# Designing an antibody Fv against primosomal replication protein N

The target is primosomal replication protein N from Neisseriaceae, possibly a single domain: MDIMLKHESWQKENGQKCLVSFEIPARILGKQAEEWQYRQDTMVEAEGFLAQRSKRFPRPILRIQNIKEYKG

The starting Fv, numbered sequentially along each chain: VH: EVQLVESGPALVKPTQTLTLTCSFSGFSLSDFDVSMSWIRQPPGKALEWLALIFGVGSEVYITYSSSLKTRLTISKDTSKSQVVLTMTNMDPVDTATYYCARDYNDLFEGIGYLELWGRGTLVTVSS VL: QPVLTQPPSASGTPGQRVTISCSGSSSLIGDNYISWYQQVPGTAPKLLIYGDSNRASGVPDRFSGSKSATSASLAISGLQSEDEADYYCAASDDNLDEAYVFGGGTKLTVL

Folding the sequences together gives this model.
């Protein structure tokens, strides 16, 4: 199951606030894919590893090993 | 239902720019692992891949045939569900049937194939 | 430009098994995925095989694909008159400069 993860947060770097915003394609496999197939716009915590597979898409992808709803 | 239809001029004079439009329905270029390609076939000759376009999030990615890249431009118009190919400086050797096709290109596993083809449109370049 | 080489023609009689070959370098064939396309004269190509050996939806199981380091093969068992067509192999990988490299095609005649 392929999803787009969107991240936005305020971070501090050298005492200055900066907005961090990015999107990353991710793949969920197995039982978790079935559990998540109908969820949209849900805040999540995802664990996995970054990879780059394609020369034609020269940005990281995330291979998810674990994903759960973020409740605060 | 998924549909792909090519349109453009049947006749082009040498040196002119060819513009071809692929109108599609039944899917989105924002769908994962979905790309659009253009392929041509001169009469009685082999298939030749020309260009590929896909989207990931808000970004667009494009690849051109290395031998033709200086002559080719591919773009998409999401409001019209269209992909457009332009090819500059047409020559009689560019006479061919031009196909658009929907590719499956897996970002994670690297498998790619031309899943569904349009009917093609014949473009003749007369000297 | 990488090259995939196919025999220009092949033939068989109804009921026979025919094999169409597709040859190239190991960096083009062994390291990549191969797909096969059927083109009946006057029509657009149609996907038969993807990922070396997987049949596309609706393709009869008498079509099969296989691959080695420098060669790919399309096999057609139980040959039928409607199998008379041109057949193309193509190499594709996310690391190729070309998204697809086609073979020159093989014209299959059913005698």
């Amino acid at each position: 199951m392929d999803i787009m993860l969107k991240h936005e947060s305020w971070q501090k770097e050298n005492g200055q606030k900066c907005l961090v915003s990015f999107e990353i394609p991710a793949r969920i496999l197995g039982k978790q894919a079935e559990e998540w197939q109908y969820r949209q716009d849900t805040m999540v915590e995802a664990e996995g590893f970054l990879a780059q597979r394609s020369k034609r898409f020269p940005r990281p992808i995330l291979r998810i090993q674990n994903i759960k709803e973020y409740k605060g | 239902e998924v549909q792909l239809v090519e349109s453009g001029p049947a006749l082009v004079k040498p040196t002119q720019t060819l513009t071809l439009t692929c109108s599609f329905s039944g899917f989105s270029l924002s769908d994962f692992d979905v790309s659009m390609s253009w392929i041509r076939q001169p009469p009685g000759k082999a298939l030749e891949w020309l260009a590929l376009i896909f989207g990931v999030g808000s970004e667009v990615y494009i690849t051109y045939s290395s031998s033709l890249k200086t002559r080719l431009t591919i773009s998409k118009d999401t409001s019209k569900s269209q992909v457009v190919l332009t090819m500059t400086n047409m020559d009689p050797v560019d006479t061919a049937t031009y196909y658009c096709a929907r590719d499956y290109n897996d970002l994670f596993e690297g498998i790619g194939y031309l899943e569904l083809w349009g009917r093609g449109t014949l473009v003749t370049v007369s000297s | 430009q990488p090259v995939l080489t196919q025999p220009p023609s092949a033939s068989g009689t109804p009921g026979q098994r025919v094999t169409i070959s597709c040859s190239g370098s190991s960096s083009l064939i062994g390291d990549n995925y191969i797909s096969w396309y059927q083109q009946v004269p006057g029509t657009a190509p149609k996907l038969l095989i993807y990922g070396d050996s997987n049949r596309a939806s609706g393709v009869p199981d008498r079509f099969s694909g296989s691959k080695s380091a420098t060669s790919a093969s399309l096999a057609i068992s139980g040959l039928q008159s409607e199998d008379e067509a041109d057949y193309y192999c193509a190499a594709s990988d996310d690391n190729l400069d070309e998204a697809y490299v086609f073979g020159g095609g093989t014209k299959l005649t059913v005698l």

All structures and binding outcomes here are computed predictions, with no measurements behind them.

## Design 1

Does predicted binding go up, go down or stay flat on changing VH aspartate 33 to threonine and VH glycine 112 to serine?

Result: Up, and this design becomes the reference, the best so far and the base for further substitutions. VH Asp33 forms a salt bridge with target Arg27 but lies near the like-charged target Asp2. Neutral threonine gives up the bridge and rests against Asp2, plausibly relieving repulsion. VH Ser112 grazes target Arg56, and either change could contribute.

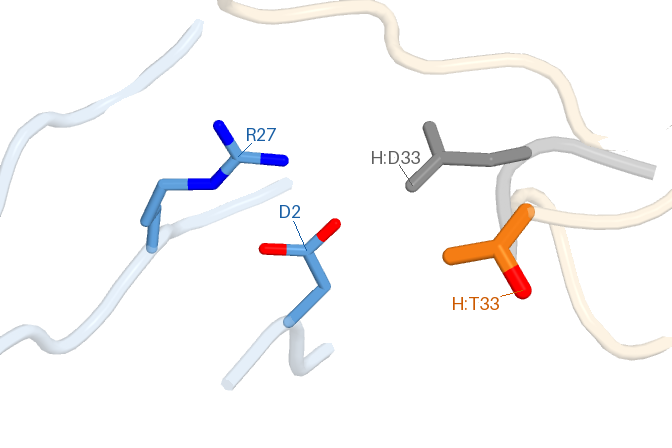
VH aspartate 33 to threonine beside target Asp2 and Arg27, with the old side chain gray, the new orange and the target blue. The close-ups each come from a single predicted structure, whose polar contacts are dashed; the description keeps to bonds found in a majority of the models.

## Design 2

Is changing VH phenylalanine 32 to isoleucine and VH serine 112 to aspartate a predicted improvement or regression?

Result: A regression. VH Phe32 covers target Asp2, Ile3, Met4 and Pro25, whereas isoleucine reaches only Asp2. VH Asp112 gains a salt bridge with target Arg56, apparently too little to offset the lost packing.

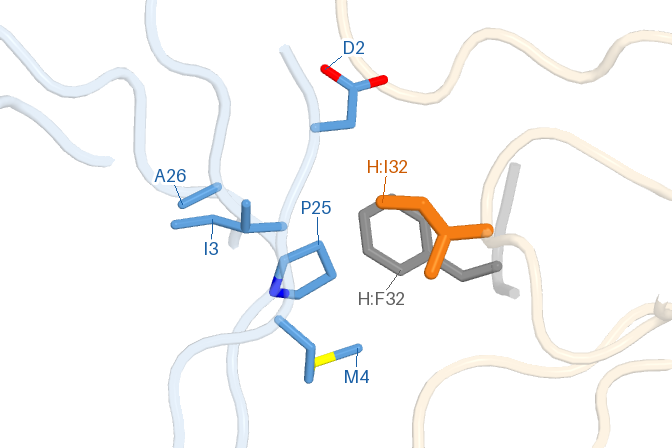
VH phenylalanine 32 to isoleucine, with target Asp2, Ile3, Met4 and Pro25.

## Design 3

Does predicted binding weaken on changing VH aspartate 31 to asparagine, VH serine 112 to glycine, VL aspartate 93 to glycine and VL aspartate 94 to asparagine?

Result: Yes, greatly. Target Arg56 loses a hydrogen bond from VL Asp93 and a salt bridge from VL Asp94, although VL Asn94 bonds to the backbone of target Lys55. VH residue 31 makes no lasting contact in either form. Removing both VL acids beside this basic target loop may be the cost.

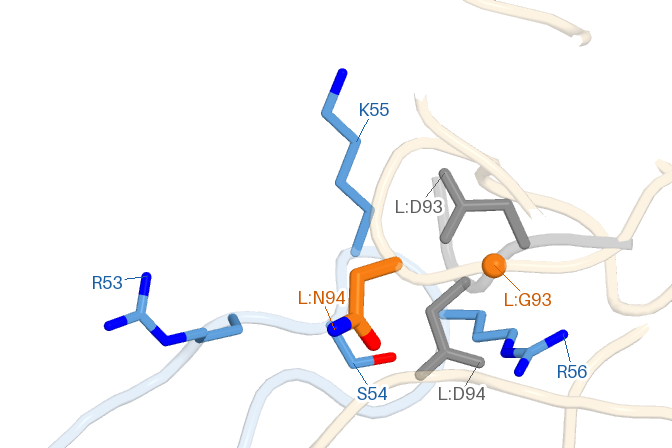
VL aspartate 93 to glycine and aspartate 94 to asparagine, with target Arg53 through Arg56.

## Design 4

Does modelled binding drop on changing VH glutamate 109 to tryptophan?

Result: Yes, it drops steeply. VH Glu109, in CDR-H3, pairs with target Arg63, a salt bridge that a bulky, uncharged ring cannot supply. The design has no reliable bound structure, so its new contacts are unknown.

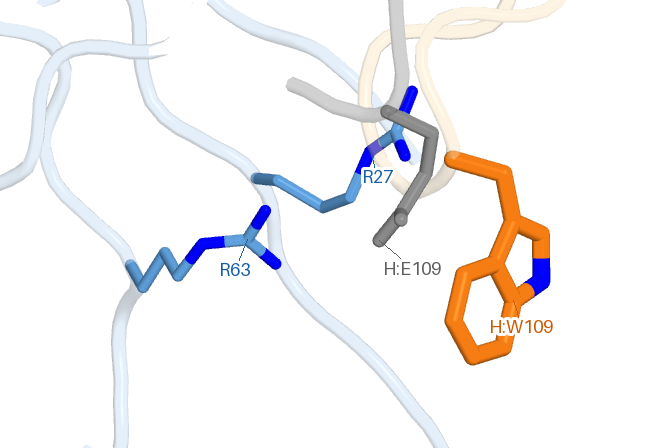
VH glutamate 109 to tryptophan, overlaid on the reference pose near target Arg27 and Arg63.

## Design 5

How does changing VH glycine 57 to tyrosine and VH glutamate 109 to tryptophan alter the predicted interaction?

Result: It is greatly diminished, and the Fv cannot be placed with confidence. VH Gly57 lies at the fringe of target Met4 and Glu23. Since the tryptophan is damaging alone, this says little about the tyrosine.

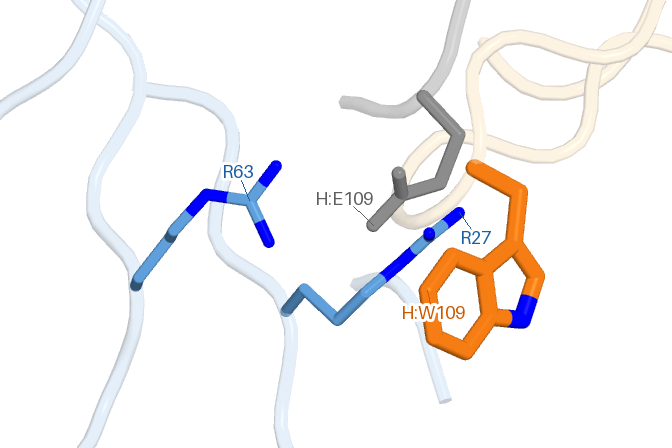
VH glutamate 109 to tryptophan in this design, superimposed on the reference pose with target Arg27 and Arg63.

## Design 6

In what direction, if any, does changing VH aspartate 106 to glutamine and VH phenylalanine 108 to aspartate move predicted binding?

Result: Sharply downward, with no dependable pose. In the reference, VH Asp106 pairs with target Arg27, while VH Phe108 nestles among target Asp2, Pro25, Ala26, Arg27, Ile61 and Arg63. The substitutions probably sacrifice both the charge pair and the broad aromatic contact.

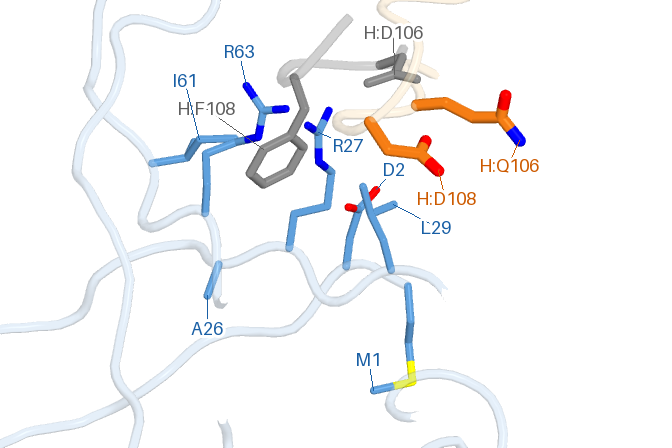
VH aspartate 106 to glutamine and phenylalanine 108 to aspartate, with target Asp2, Arg27, Ile61 and Arg63.

## Design 7

Is predicted binding up, down or flat after changing VH phenylalanine 32 to methionine, valine 56 to tyrosine, glutamate 59 to tyrosine and aspartate 106 to tryptophan?

Result: Far down. VH Phe32 and Val56 both lie against target Met4 and Pro25, while VH Glu59 and Asp106 pair with target Arg59 and Arg27, respectively. With all four replaced and no trustworthy complex, the loss cannot be assigned to any one.

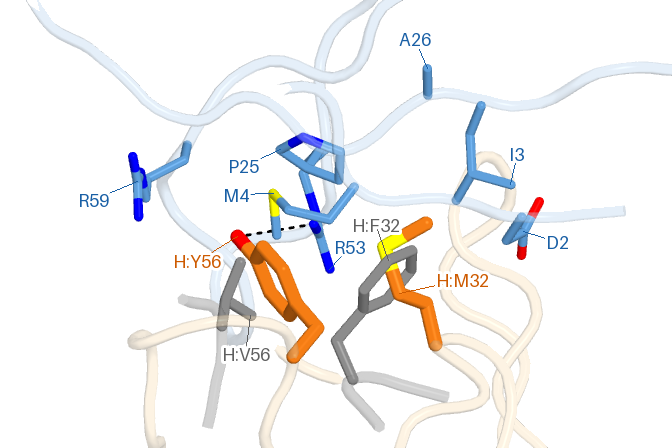
VH phenylalanine 32 to methionine and valine 56 to tyrosine, with target Asp2, Met4, Pro25 and Arg59.

## Design 8

Is VH phenylalanine 54 to leucine a predicted improvement or regression over the reference?

Result: An improvement, and the new reference. In CDR-H2, phenylalanine touches target Arg56 and Phe57, while leucine keeps only Arg56. VH Leu52 now also meets Arg56 and VH Ser58 hydrogen-bonds to target Glu23, although VH Glu59 loses its salt bridge. The smaller hydrophobic residue may let the loop settle better.

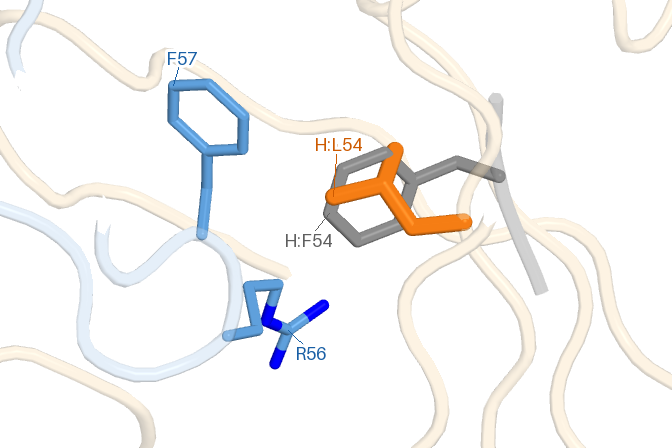
VH phenylalanine 54 to leucine, with target Arg56 and Phe57.

## Design 9

Does changing VH aspartate 103 to tryptophan and VH asparagine 105 to aspartate weaken predicted binding?

Result: Yes, severely. The original residues hold target Arg56 through a salt bridge and a hydrogen bond. VH Trp103 only skims it, and VH Asp105 pairs with target Arg53 instead. Disrupting the polar setting around Arg56 is a plausible cause.

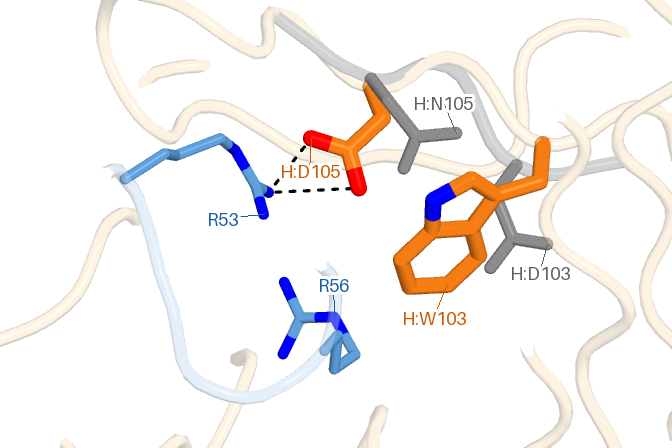
VH aspartate 103 to tryptophan and asparagine 105 to aspartate, with target Arg53 and Arg56.

## Design 10

Does computed binding drop with VH valine 60 to aspartate?

Result: Yes, it falls a long way, leaving no credible pose. VH Val60 has no stable contact with the target, so contacts do not explain this. A charge here might disturb the shape of CDR-H2.

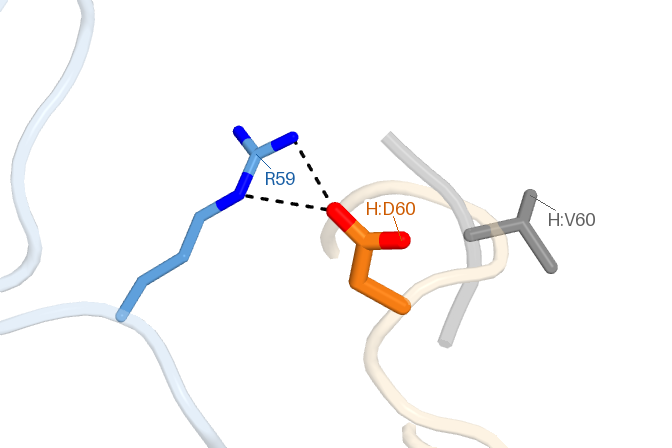
VH valine 60 to aspartate, with target Arg59.

## Design 11

How does VH glycine 57 to asparagine alter the modelled interaction?

Result: It is diminished. Asparagine loses glycine's faint contact with target Met4 and Glu23. Its neighbours also let go, VH Val56 of target Pro25 and VH Ser58 of target Glu23. Glycine may permit a backbone turn that positions both.

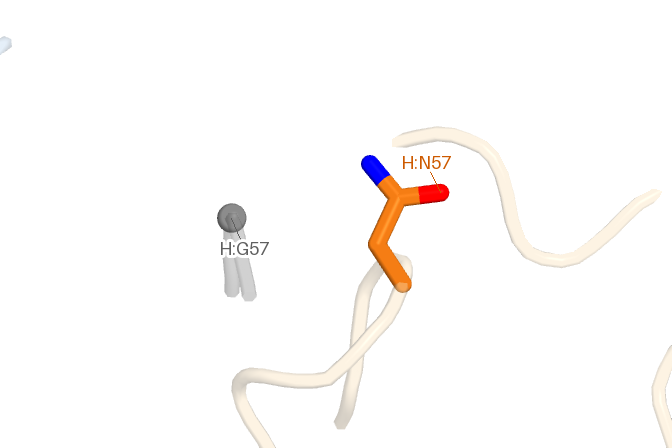
VH glycine 57 to asparagine, with the old binder overlaid on the new pose and no target residue near enough to draw.

## Design 12

Which way, if any, does VH phenylalanine 108 to leucine move predicted binding?

Result: Far downward. Leucine touches target Arg27, Ala51, Ile61 and Arg63 but misses Asp2, Pro25 and Ala26. The backbone hydrogen bond to Arg63 disappears, as does the salt bridge from VH Glu109. The site seems to need the ring's breadth as well as its hydrophobicity.

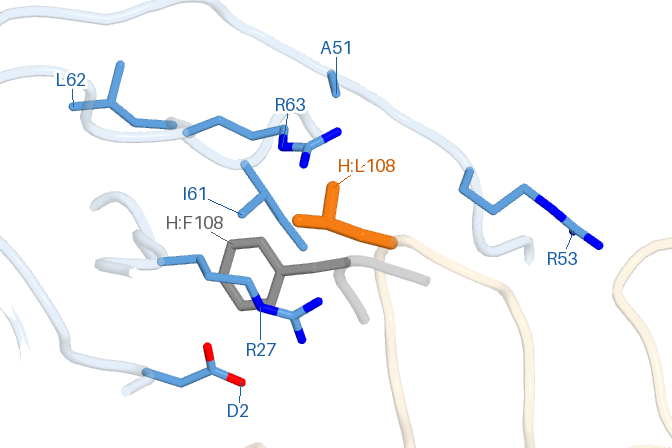
VH phenylalanine 108 to leucine, with target Asp2, Arg27, Ala51, Ile61 and Arg63.

## Design 13

Is predicted binding up, down or flat with VH leucine 52 to tyrosine, VH tyrosine 61 to isoleucine, VH serine 112 to isoleucine and VL tyrosine 100 to serine?

Result: Down. VH Tyr61 spans target Phe57, Pro58 and Arg59, whereas its replacement meets only Arg56. VH positions 52 and 112 keep similar contacts, but target Arg56 loses its bonds to VL Tyr100, VH Asp103 and VH Asn105. Losing either original tyrosine could matter.

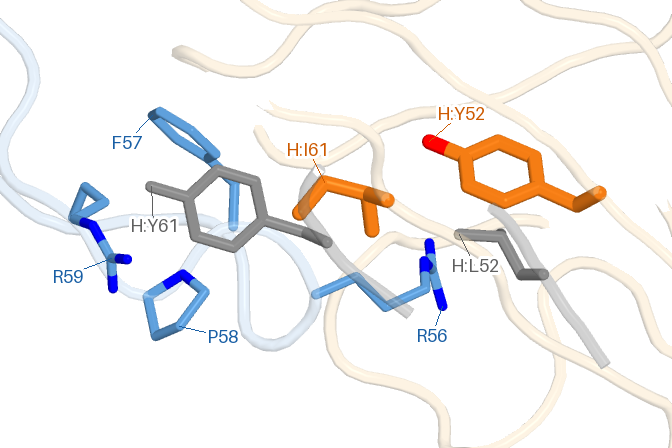
VH leucine 52 to tyrosine and tyrosine 61 to isoleucine, with target Arg56 through Arg59.

## Design 14

Is VH glycine 110 to aspartate with VL aspartate 93 to glycine a predicted improvement or regression?

Result: A regression. VH Asp110 gains a salt bridge to target Arg56, but those from VL Asp93 and VH Asp103 vanish, along with packing from VH Leu52 and Leu54. Where an acid sits around this arginine appears to matter.

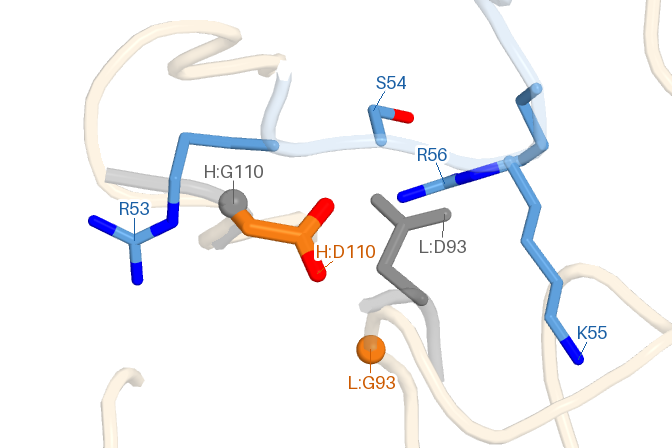
VH glycine 110 to aspartate and VL aspartate 93 to glycine, with target Arg53 through Arg56.

## Design 15

Does predicted binding weaken on changing VH leucine 52 to isoleucine, leucine 54 to glutamate, glycine 57 to aspartate and aspartate 103 to serine?

Result: Yes, drastically, and the bound arrangement is uncertain. VH Leu52, Leu54 and Asp103 all contact target Arg56 in the reference. New acids may be poor replacements for nonpolar packing and a flexible glycine, even near a basic loop.

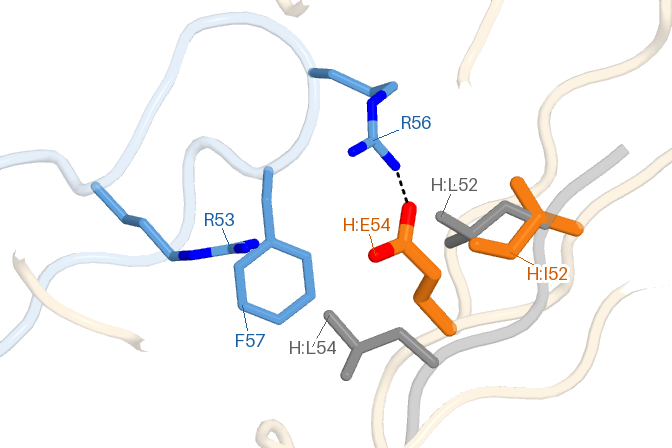
VH leucine 52 to isoleucine and leucine 54 to glutamate, with target Arg53, Arg56 and Phe57.

## Design 16

Does modelled binding drop with VH glycine 55 to glutamine, VH leucine 114 to isoleucine, VL isoleucine 34 to methionine and VL aspartate 94 to asparagine?

Result: No, it climbs, and this becomes the reference. The first three positions make no persistent target contact before or after. VL Asn94 trades a salt bridge with target Arg53 for light contact with Arg53, Ser54 and Lys55. VH Leu54 now reaches target Phe57 and VL Asp93 reaches target Lys55, while VH Asp103 loses its salt bridge. These mixed shifts do not clearly explain the gain.

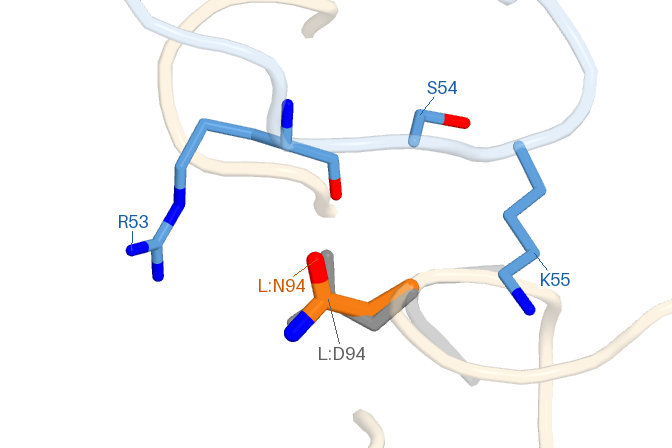
VL aspartate 94 to asparagine, with target Arg53, Ser54 and Lys55.

## Design 17

How is the predicted interaction altered by VH valine 56 to methionine, VH tyrosine 61 to isoleucine, VL serine 92 to tryptophan and VL asparagine 94 to tyrosine?

Result: It is diminished. VH Met56 leaves target Pro25 and Phe57 for Met4 and Arg59, and VH Ile61 retains only Phe57. VL Trp92 and Tyr94 lean on target Arg56 and Lys55, respectively, but VH Leu52, Leu54 and Asn105 lose hold of Arg56. The added bulk may displace better contacts.

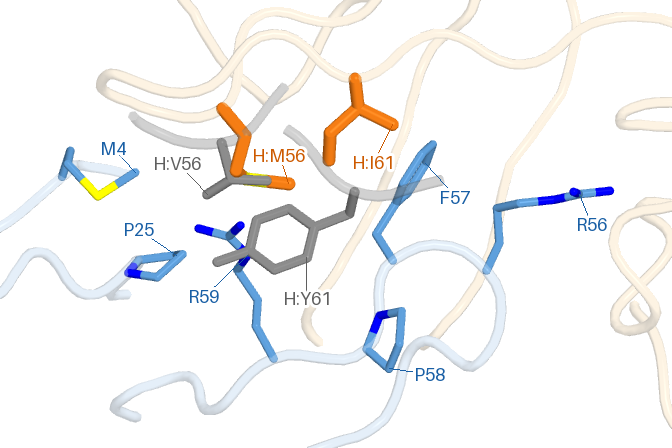
VH valine 56 to methionine and tyrosine 61 to isoleucine, with target Met4, Pro25 and Arg56 through Arg59.

## Which design is best overall?

Design 16 is predicted to bind far better than the start, with moderate confidence in its interface. It carries VH Thr33, Leu54, Gln55, Ser112 and Ile114, plus VL Met34 and Asn94.

Its sequence: VH: EVQLVESGPALVKPTQTLTLTCSFSGFSLSDFTVSMSWIRQPPGKALEWLALILQVGSEVYITYSSSLKTRLTISKDTSKSQVVLTMTNMDPVDTATYYCARDYNDLFEGISYIELWGRGTLVTVSS VL: QPVLTQPPSASGTPGQRVTISCSGSSSLIGDNYMSWYQQVPGTAPKLLIYGDSNRASGVPDRFSGSKSATSASLAISGLQSEDEADYYCAASDNNLDEAYVFGGGTKLTVL

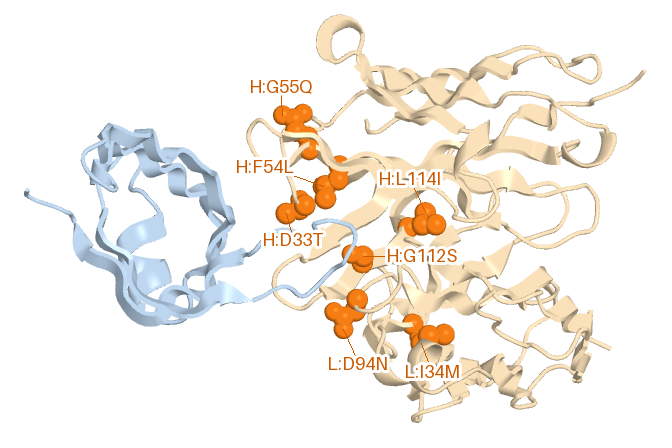
The final complex, with the target pale blue, the binder pale orange and side chains that differ from the start as orange spheres.

## What does this target want from a binder?

On the target's strands, the predictions favor an aromatic ring at VH 108 and an acid at VH 109 facing target Arg27 and Arg63, each supported by a single substitution. Combined substitutions suggest keeping VH Phe32 and Asp106, with a neutral residue at VH 33 near target Asp2.

Around the target loop from Lys55 to Arg59, they favor mixed chemistry: aliphatic packing from VH Leu52, Leu54, Val56 and Leu107, tyrosines at VH 61 and VL 100, a hydrogen bond from VH Asn105, and acids at VL 93 and 97. Of these, only leucine at VH 54 is tested alone.

They disfavor shrinking VH Phe108, putting tryptophan at VH 109, replacing VH Gly57, or placing an acid at VH 60. An added salt bridge or larger ring is no assurance of better predicted binding when existing contacts are lost with it.